The starting design is a 66-residue minibinder with three helices, set against a cytochrome c family protein from Gemmatimonadaceae.

Target sequence: MRTTLALLLLVAAPLHAQHHHADTAFASMQARGKTAMGVDQYASSHRFDTLADGGRIALVSGRDDSAAVAAIRTHFRTIAAAFARGDFATPGFVHDGPVPGTRVMAEKRSAITYEARDLPRGGELRIRTGDPEARKAIAEFLAFQRREHRSGGRRDD

Starting binder: DLALPFDFAREVARELKRAGGRPPQPEDLTDEEKRRLWDRVLARRGLPPQPSMSAADGALAAFMAF

Backbone model:
């Protein structure tokens, strides 16, 4: 049946016992699969959802690591306050330049609310506006972010 | 306490960018790769290796999420 395949698996020196081979293969698959599945137990899915009244950004950890989760939540609160002030320096740093939509979001900041919310293993930034131009700018910002954070073929689920 | 500085998360992000081209996102890195990155930034600041990087990892992940 799989004598040739089994022989190849048995003669592959770094793939010791079948039990150890499975564990090693799983670890390698986890490292490679992070892009496809977000399996890195420390950093997990990003979501950039455009909604009828604005949008949301979410980040959750693939691990039940309370210190990491608390840091995520704290940073989301910091970003909510910064965006409310019209300060988009963090996205500008991350993406090496002006980020689509942020100029209008800053200009229209009095019409936009930013709320940091806790998630079971992470945080969410909820963005709301009734202003049509702000809503369009937020959609452009979120579309850019989806492209930037998934351009390597990564899937969060 | 290294969990204090969001400046530390920015310095780590800057180090990622120094690798040339578009740097990988933190979620693209193994724990070992992240540890080496942290240790390099700590050494540049003249700081000793730290026993836990959990808070720093969360801060970097959140920083780079935007």
């Amino acid at each position: 049946m799989r004598t040739t395949l089994a022989l190849l698996l048995l003669v592959a020196a770094p793939l010791h016992a079948q039990h150890h081979h499975a564990d090693t293969a799983f670890a390698s698959m986890q490292a490679r699969g992070k892009t496809a599945m977000g399996v890195d137990q420390y950093a997990s899915s990003h979501r950039f959802d455009t909604l009828a009244d604005g949008g949301r950004i979410a980040l959750v950890s693939g691990r039940d690591d309370s210190a990491a989760v608390a840091a995520i939540r704290t940073h989301f609160r910091t970003i909510a306050a910064a965006f409310a002030r019209g300060d988009f320096a963090t996205p500008g740093f991350v993406h090496d330049g002006p980020v689509p939509g942020t100029r209008v979001m800053a200009e229209k900041r009095s019409a936009i609310t930013y709320e940091a919310r806790d998630l079971p293993r992470g945080g969410e930034l909820r963005i709301r506006t009734g202003d049509p131009e702000a809503r369009k700018a937020i959609a452009e910002f979120l579309a850019f972010q989806r492209r930037e954070h998934r351009s390597g073929g990564r899937r969060d689920d | 306490d290294l969990a204090l500085p969001f400046d530390f998360a920015r310095e780590v992000a800057r180090e990622l960018k120094r690798a040339g081209g578009r740097p990988p996102q933190p979620e693209d890195l193994t724990d070992e790769e992240k540890r080496r990155l942290w240790d390099r930034v700590l050494a540049r600041r003249g700081l000793p290796p730290q026993p836990s990087m959990s808070a720093a990892d969360g801060a970097l992940a959140a920083f780079m999420a935007f």

All structures and binding effects described here are inferred by computation, not observed in experiments.

The binder's first helix rests F6 on target H75, and R10, A13 and K17 on target F93. Its third helix brings A62 and F63 to the same region, and its terminal F66 sits among target I57, H75, F76, I79, F83 and L125. Binder K17, R22 and D31 form salt bridges with target D96, E148 and R63, respectively.

## Round 1

R22E+A65N scores far below the starting design and yields no reliable pose. Glutamate puts a negative charge where binder R22 pairs with target E148, while asparagine adds polarity where binder A65 meets target H46. Either replacement could be responsible.

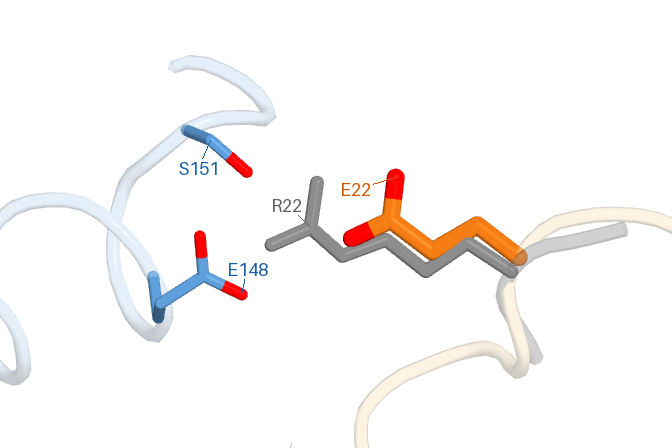
R22E near target E148 and S151, overlaid on the earlier pose, with the old side chain gray, the new one orange and target residues blue. Throughout, dashed lines are the polar contacts of just the one model drawn; the discussion ignores those that don't recur across predictions.

## Round 2

With G58A, predicted binding is reduced. This third-helix glycine grazes target Y42, A68, A71 and I72. Alanine presses against A68, but the binder shifts and its A62 loses target F76, suggesting little room for even a methyl group.

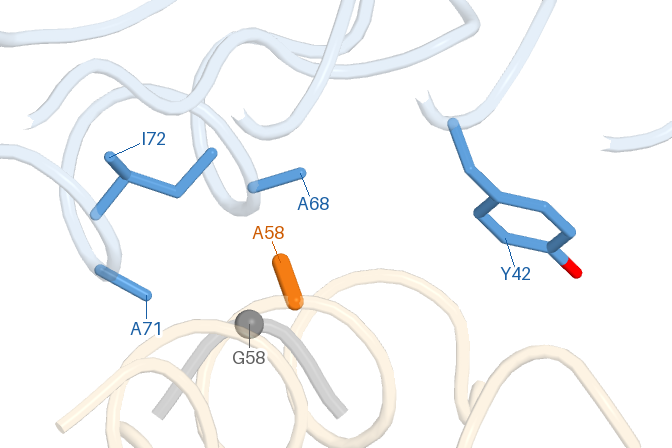
G58A among target Y42, A68, A71 and I72.

## Round 3

D57G is predicted to diminish binding greatly, leaving the binder's placement uncertain. The aspartate only brushes target Y42, so its contacts explain little. Glycine's flexibility may destabilize the third helix.

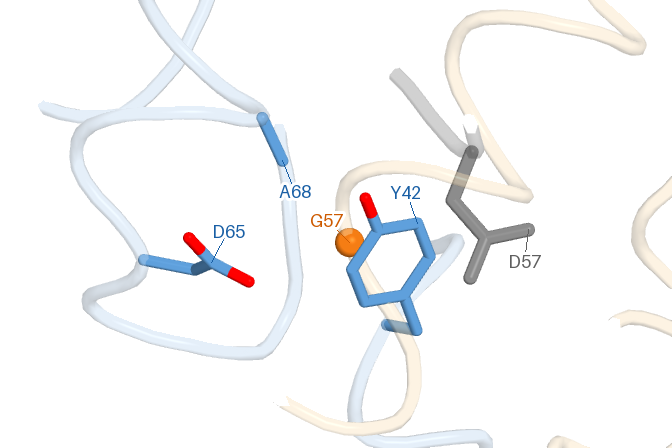
D57G on the earlier pose, beside target Y42, D65 and A68.

## Round 4

The K34N variant is expected to be a much weaker binder, and no dependable complex emerges. Binder K34, in the second helix, has no lasting hold on the target, so the contacts do not explain this result.

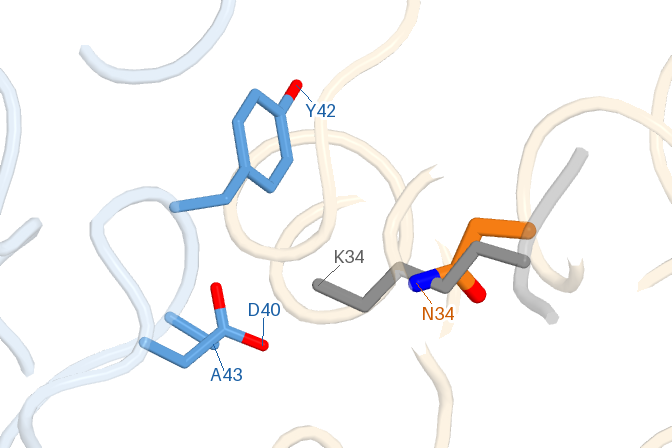
K34N on the earlier pose, near target D40, Y42 and A43.

## Round 5

R22V+A62G+F66I scores far below the current lead, still the starting design, and cannot be placed reliably. It removes the arginine paired with target E148, the methyl group against target I72, H75 and F76, and the ring in the hydrophobic pocket. These losses cannot be weighed separately.

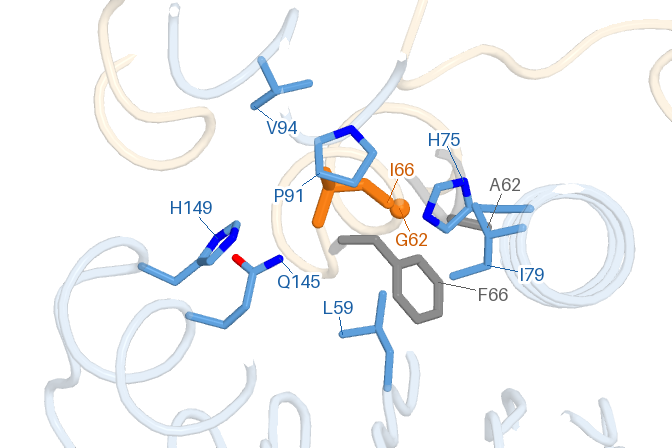
A62G+F66I with target residues including L59, H75, I79 and V94.

## Round 6

For R10D+R22Q+M53W, predicted binding is sharply reduced and the pose is unresolved. Short, acidic aspartate may not reproduce binder R10's packing against target F93, and glutamine cannot form a salt bridge to target E148. Tryptophan enlarges a loop residue with no regular target partner.

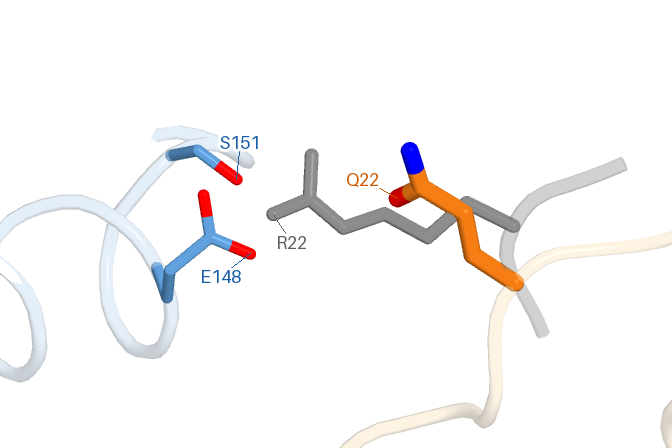
R22Q on the earlier pose, beside target E148 and S151.

## Round 7

P24L is predicted to boost binding. The loop proline makes no sustained contact, whereas leucine reaches target M29. This hydrophobic pairing plausibly helps, although the binder shifts and its A62 parts from target F76. The variant becomes the current lead.

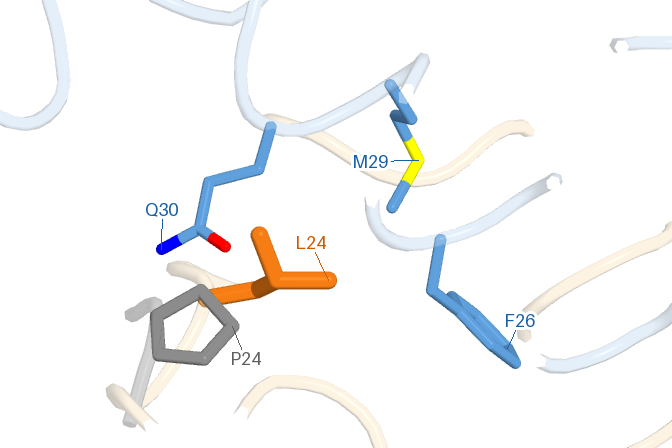
P24L with target F26, M29 and Q30.

## Round 8

L2G+A55L scores far below the current lead, without a trustworthy pose. Glycine removes the first-helix side chain resting on target A71. Leucine adds bulk where binder A55 already skims target A67, A68 and A71, so both lost packing and crowding are possible.

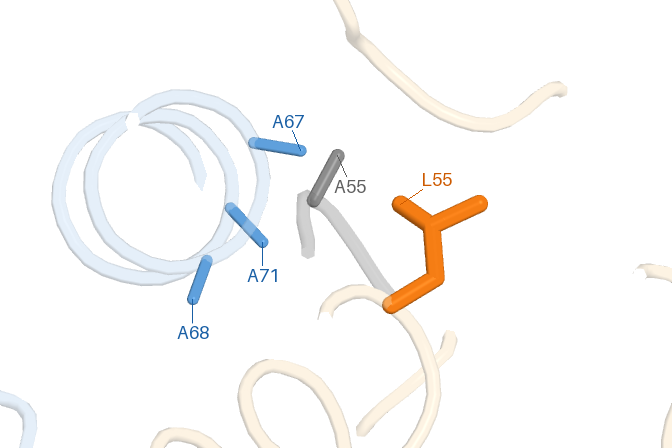
A55L facing target A67, A68 and A71.

## Round 9

A65L is expected to make a much weaker binder. The alanine, at the end of the third helix, lies against target H46. Leucine may be hard to accommodate in this particular design, but there is no reliable pose to show why.

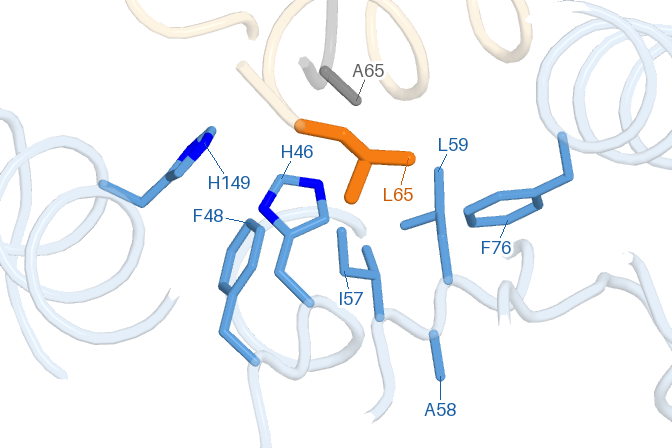
A65L with target residues including H46, F48, L59 and H149.

## Round 10

Predicted binding is reduced with L2R+L24I+E33K. As the pose shifts, binder position 2 trades packing against target A71 for a glancing touch on T74, and position 24 loses target M29. Position 33 remains unengaged, making the lost leucine contacts the likelier cause.

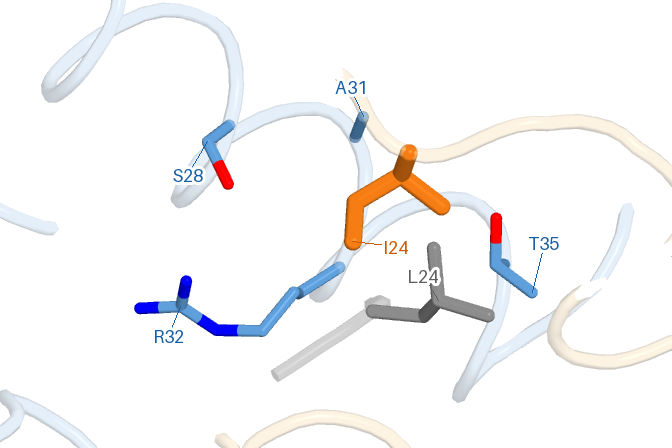
L24I near target S28, A31, R32 and T35, with the old binder overlaid on the new pose.

## Round 11

A61E+A65L scores far above the current lead and takes its place. In a shifted pose, binder position 61 exchanges contact with target Y42 for a hydrogen bond to S44 and packing against L59. Binder L65 nestles among target H46, F48 and L59, while its backbone hydrogen-bonds to H149.

The same leucine alone scores far lower in round 9, so context matters. E61 may seat the helix so that leucine fits this largely hydrophobic patch, though A61E is never tested alone.

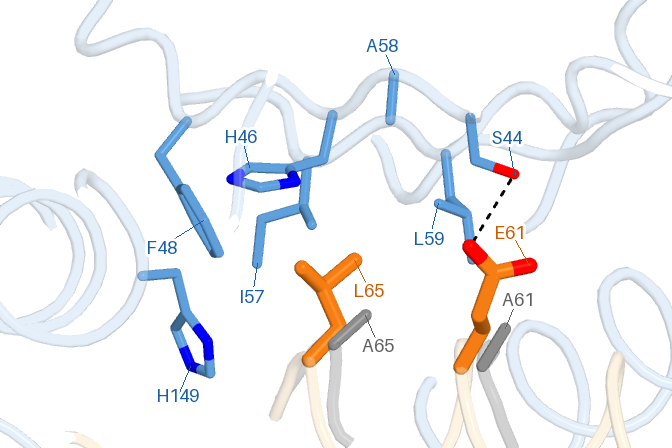
A61E+A65L with target residues including S44, H46, F48, L59 and H149.

## Round 12

E27S+L37F+G58A is predicted to diminish binding. Binder position 27 has only faint contacts before and after, and position 37 has no stable ones. Binder A58 presses on target A68 and I72 and the pose moves, echoing the possible crowding in round 2.

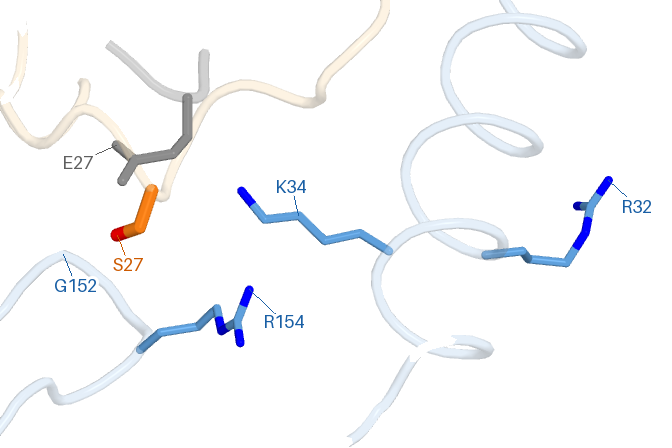
E27S near target R32, K34, G152 and R154.

## Round 13

E27Y scores below the current lead. Where the loop glutamate only brushes target R32 and G152, tyrosine lies against target H46 and hydrogen-bonds to H149. However, the binder shifts, and its L2 loses target A71 and T74 while its K17 stops packing against D96. These losses may outweigh the gains, which include a salt bridge from binder D31 to target R63.

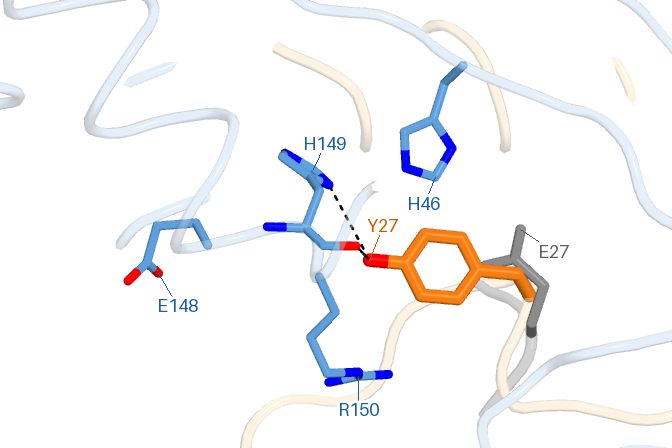
E27Y near target H46, E148, H149 and R150, with the old binder overlaid on the new pose.

## Round 14

S54E leaves predicted binding essentially unchanged and is not kept. The serine's hydrogen bond to target D65 gives way to contact between like charges. New packing there, and between binder A55 and target A67, may offset the repulsion.

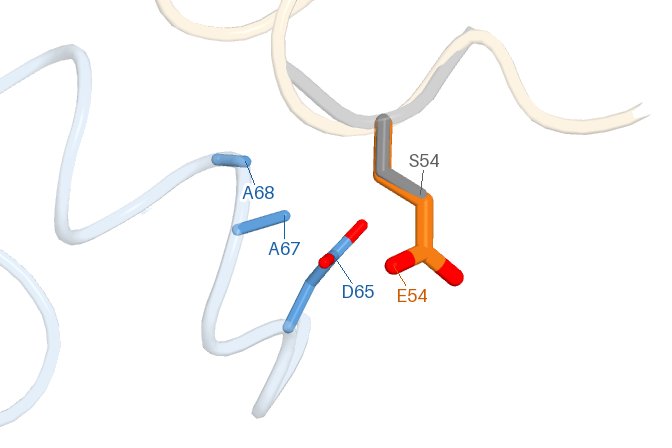
S54E beside target D65, A67 and A68.

## Round 15

S54E+F63Y scores about level with the current lead, which stays. Binder E54 again approaches the acidic target D65, and tyrosine preserves phenylalanine's contacts with target H75, T90, F93 and V94. A shift pairs binder R22 with target D96 and binder P23 with target E148, without a net predicted gain.

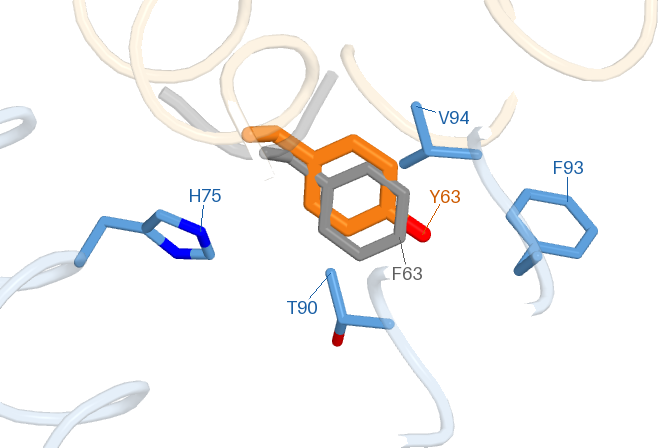
F63Y among target H75, T90, F93 and V94.

## Round 16

With P5L+G21L+F63Y, predicted binding is improved, and all three replacements are carried forward. Neither leucine steadily engages the target, and Y63 retains the old ring's partners. The pose shifts so that binder F6 meets target T78, binder R22 forms a salt bridge with target D96, and binder P23 meets target E148, while binder L2 leaves target A71. This repositioning may explain the gain, but no single replacement can be credited.

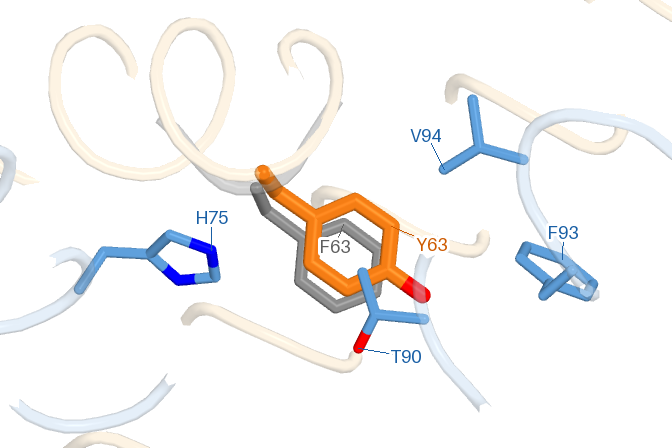
F63Y with target H75, T90, F93 and V94.

## Round 17

A13V+A55F+Y63L is expected to give a weaker binder. Binder V13 only grazes target F93, and binder L63 lacks the ring's contact with target V94. Binder F55 reaches target A71, but the first helix rearranges, its F6 leaving target H75 and T78 for F93. A poorer fit across this shared surface is a plausible cause.

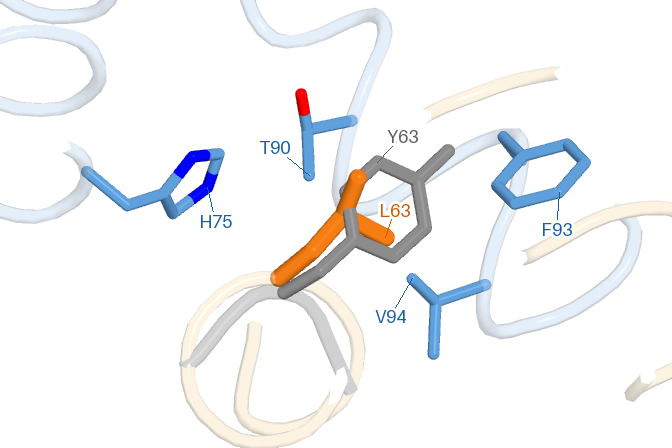
Y63L against target H75, T90, F93 and V94.

## Round 18

E27Q+A55W+A62W scores far below the current lead, with no convincing bound arrangement. Binder E27 has no consistent contact to lose. Binder A55 and A62 face the target helix carrying A71, I72 and H75, where two tryptophans probably take up too much room.

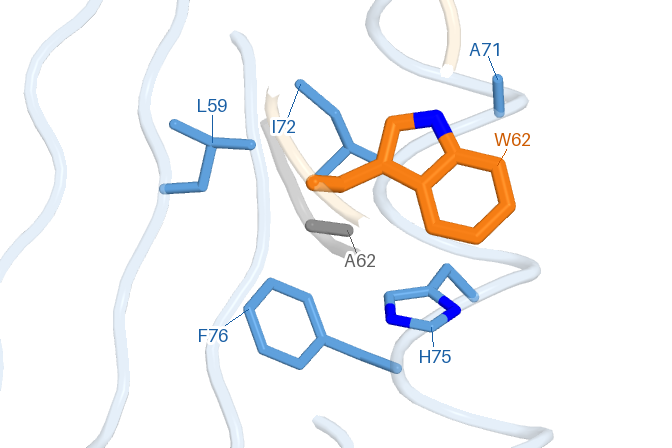
A62W with target L59, A71, I72, H75 and F76.

## Round 19

S54E+M64F is predicted to diminish binding. Binder E54 again sits by target D65, and position 64, previously in light contact, gains a backbone hydrogen bond to target H149. Despite some new packing elsewhere, binder P23 loses target E148 and binder F66 loses target L125. S54E alone is neutral in an earlier design, so suspicion falls on M64F, though the pair is not separated here.

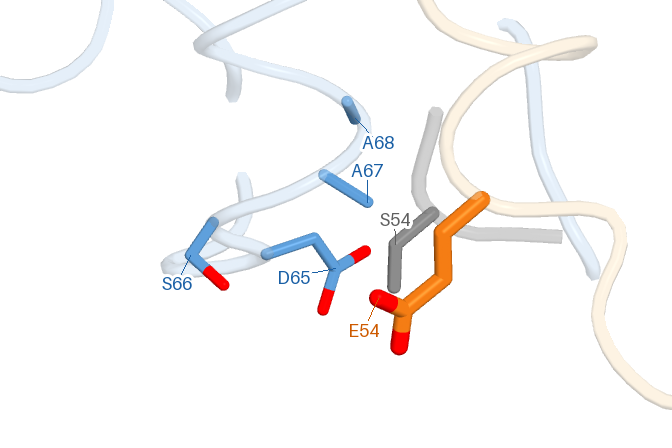
S54E near target D65, S66, A67 and A68.

## The final design

The best design comes from round 16. It carries P5L+G21L+P24L+A61E+F63Y+A65L, scores far above the start and has a confidently predicted interface.

Final binder: DLALLFDFAREVARELKRAGLRPLQPEDLTDEEKRRLWDRVLARRGLPPQPSMSAADGALEAYMLF

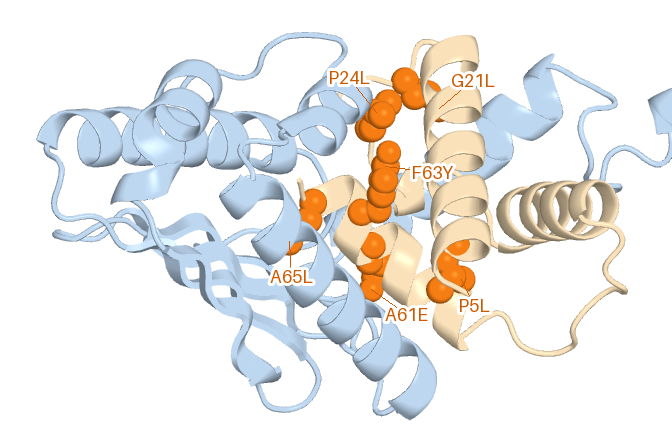
The final complex, with the target pale blue, the binder pale orange and side chains that differ from the start as orange spheres.

The predictions favor a binder anchored by its C-terminal end: F66 in the hydrophobic pocket, an aromatic ring at position 63 against target H75, T90, F93 and V94, and L65 against target F48 and L59, accompanied by E61 hydrogen-bonding to target S44. Support comes from binder F6, R10 and A13 along target H75 and F93, positive side chains at binder positions 17 and 22 near target D96, and leucine at 24, which finally rests on target V94.

They also favor small side chains at binder positions 55, 58 and 62, although only G58 is tested alone. They disfavor bulk on that face, L65 without E61, and the D57G and K34N replacements, which show that a residue with little target contact is not necessarily free to change.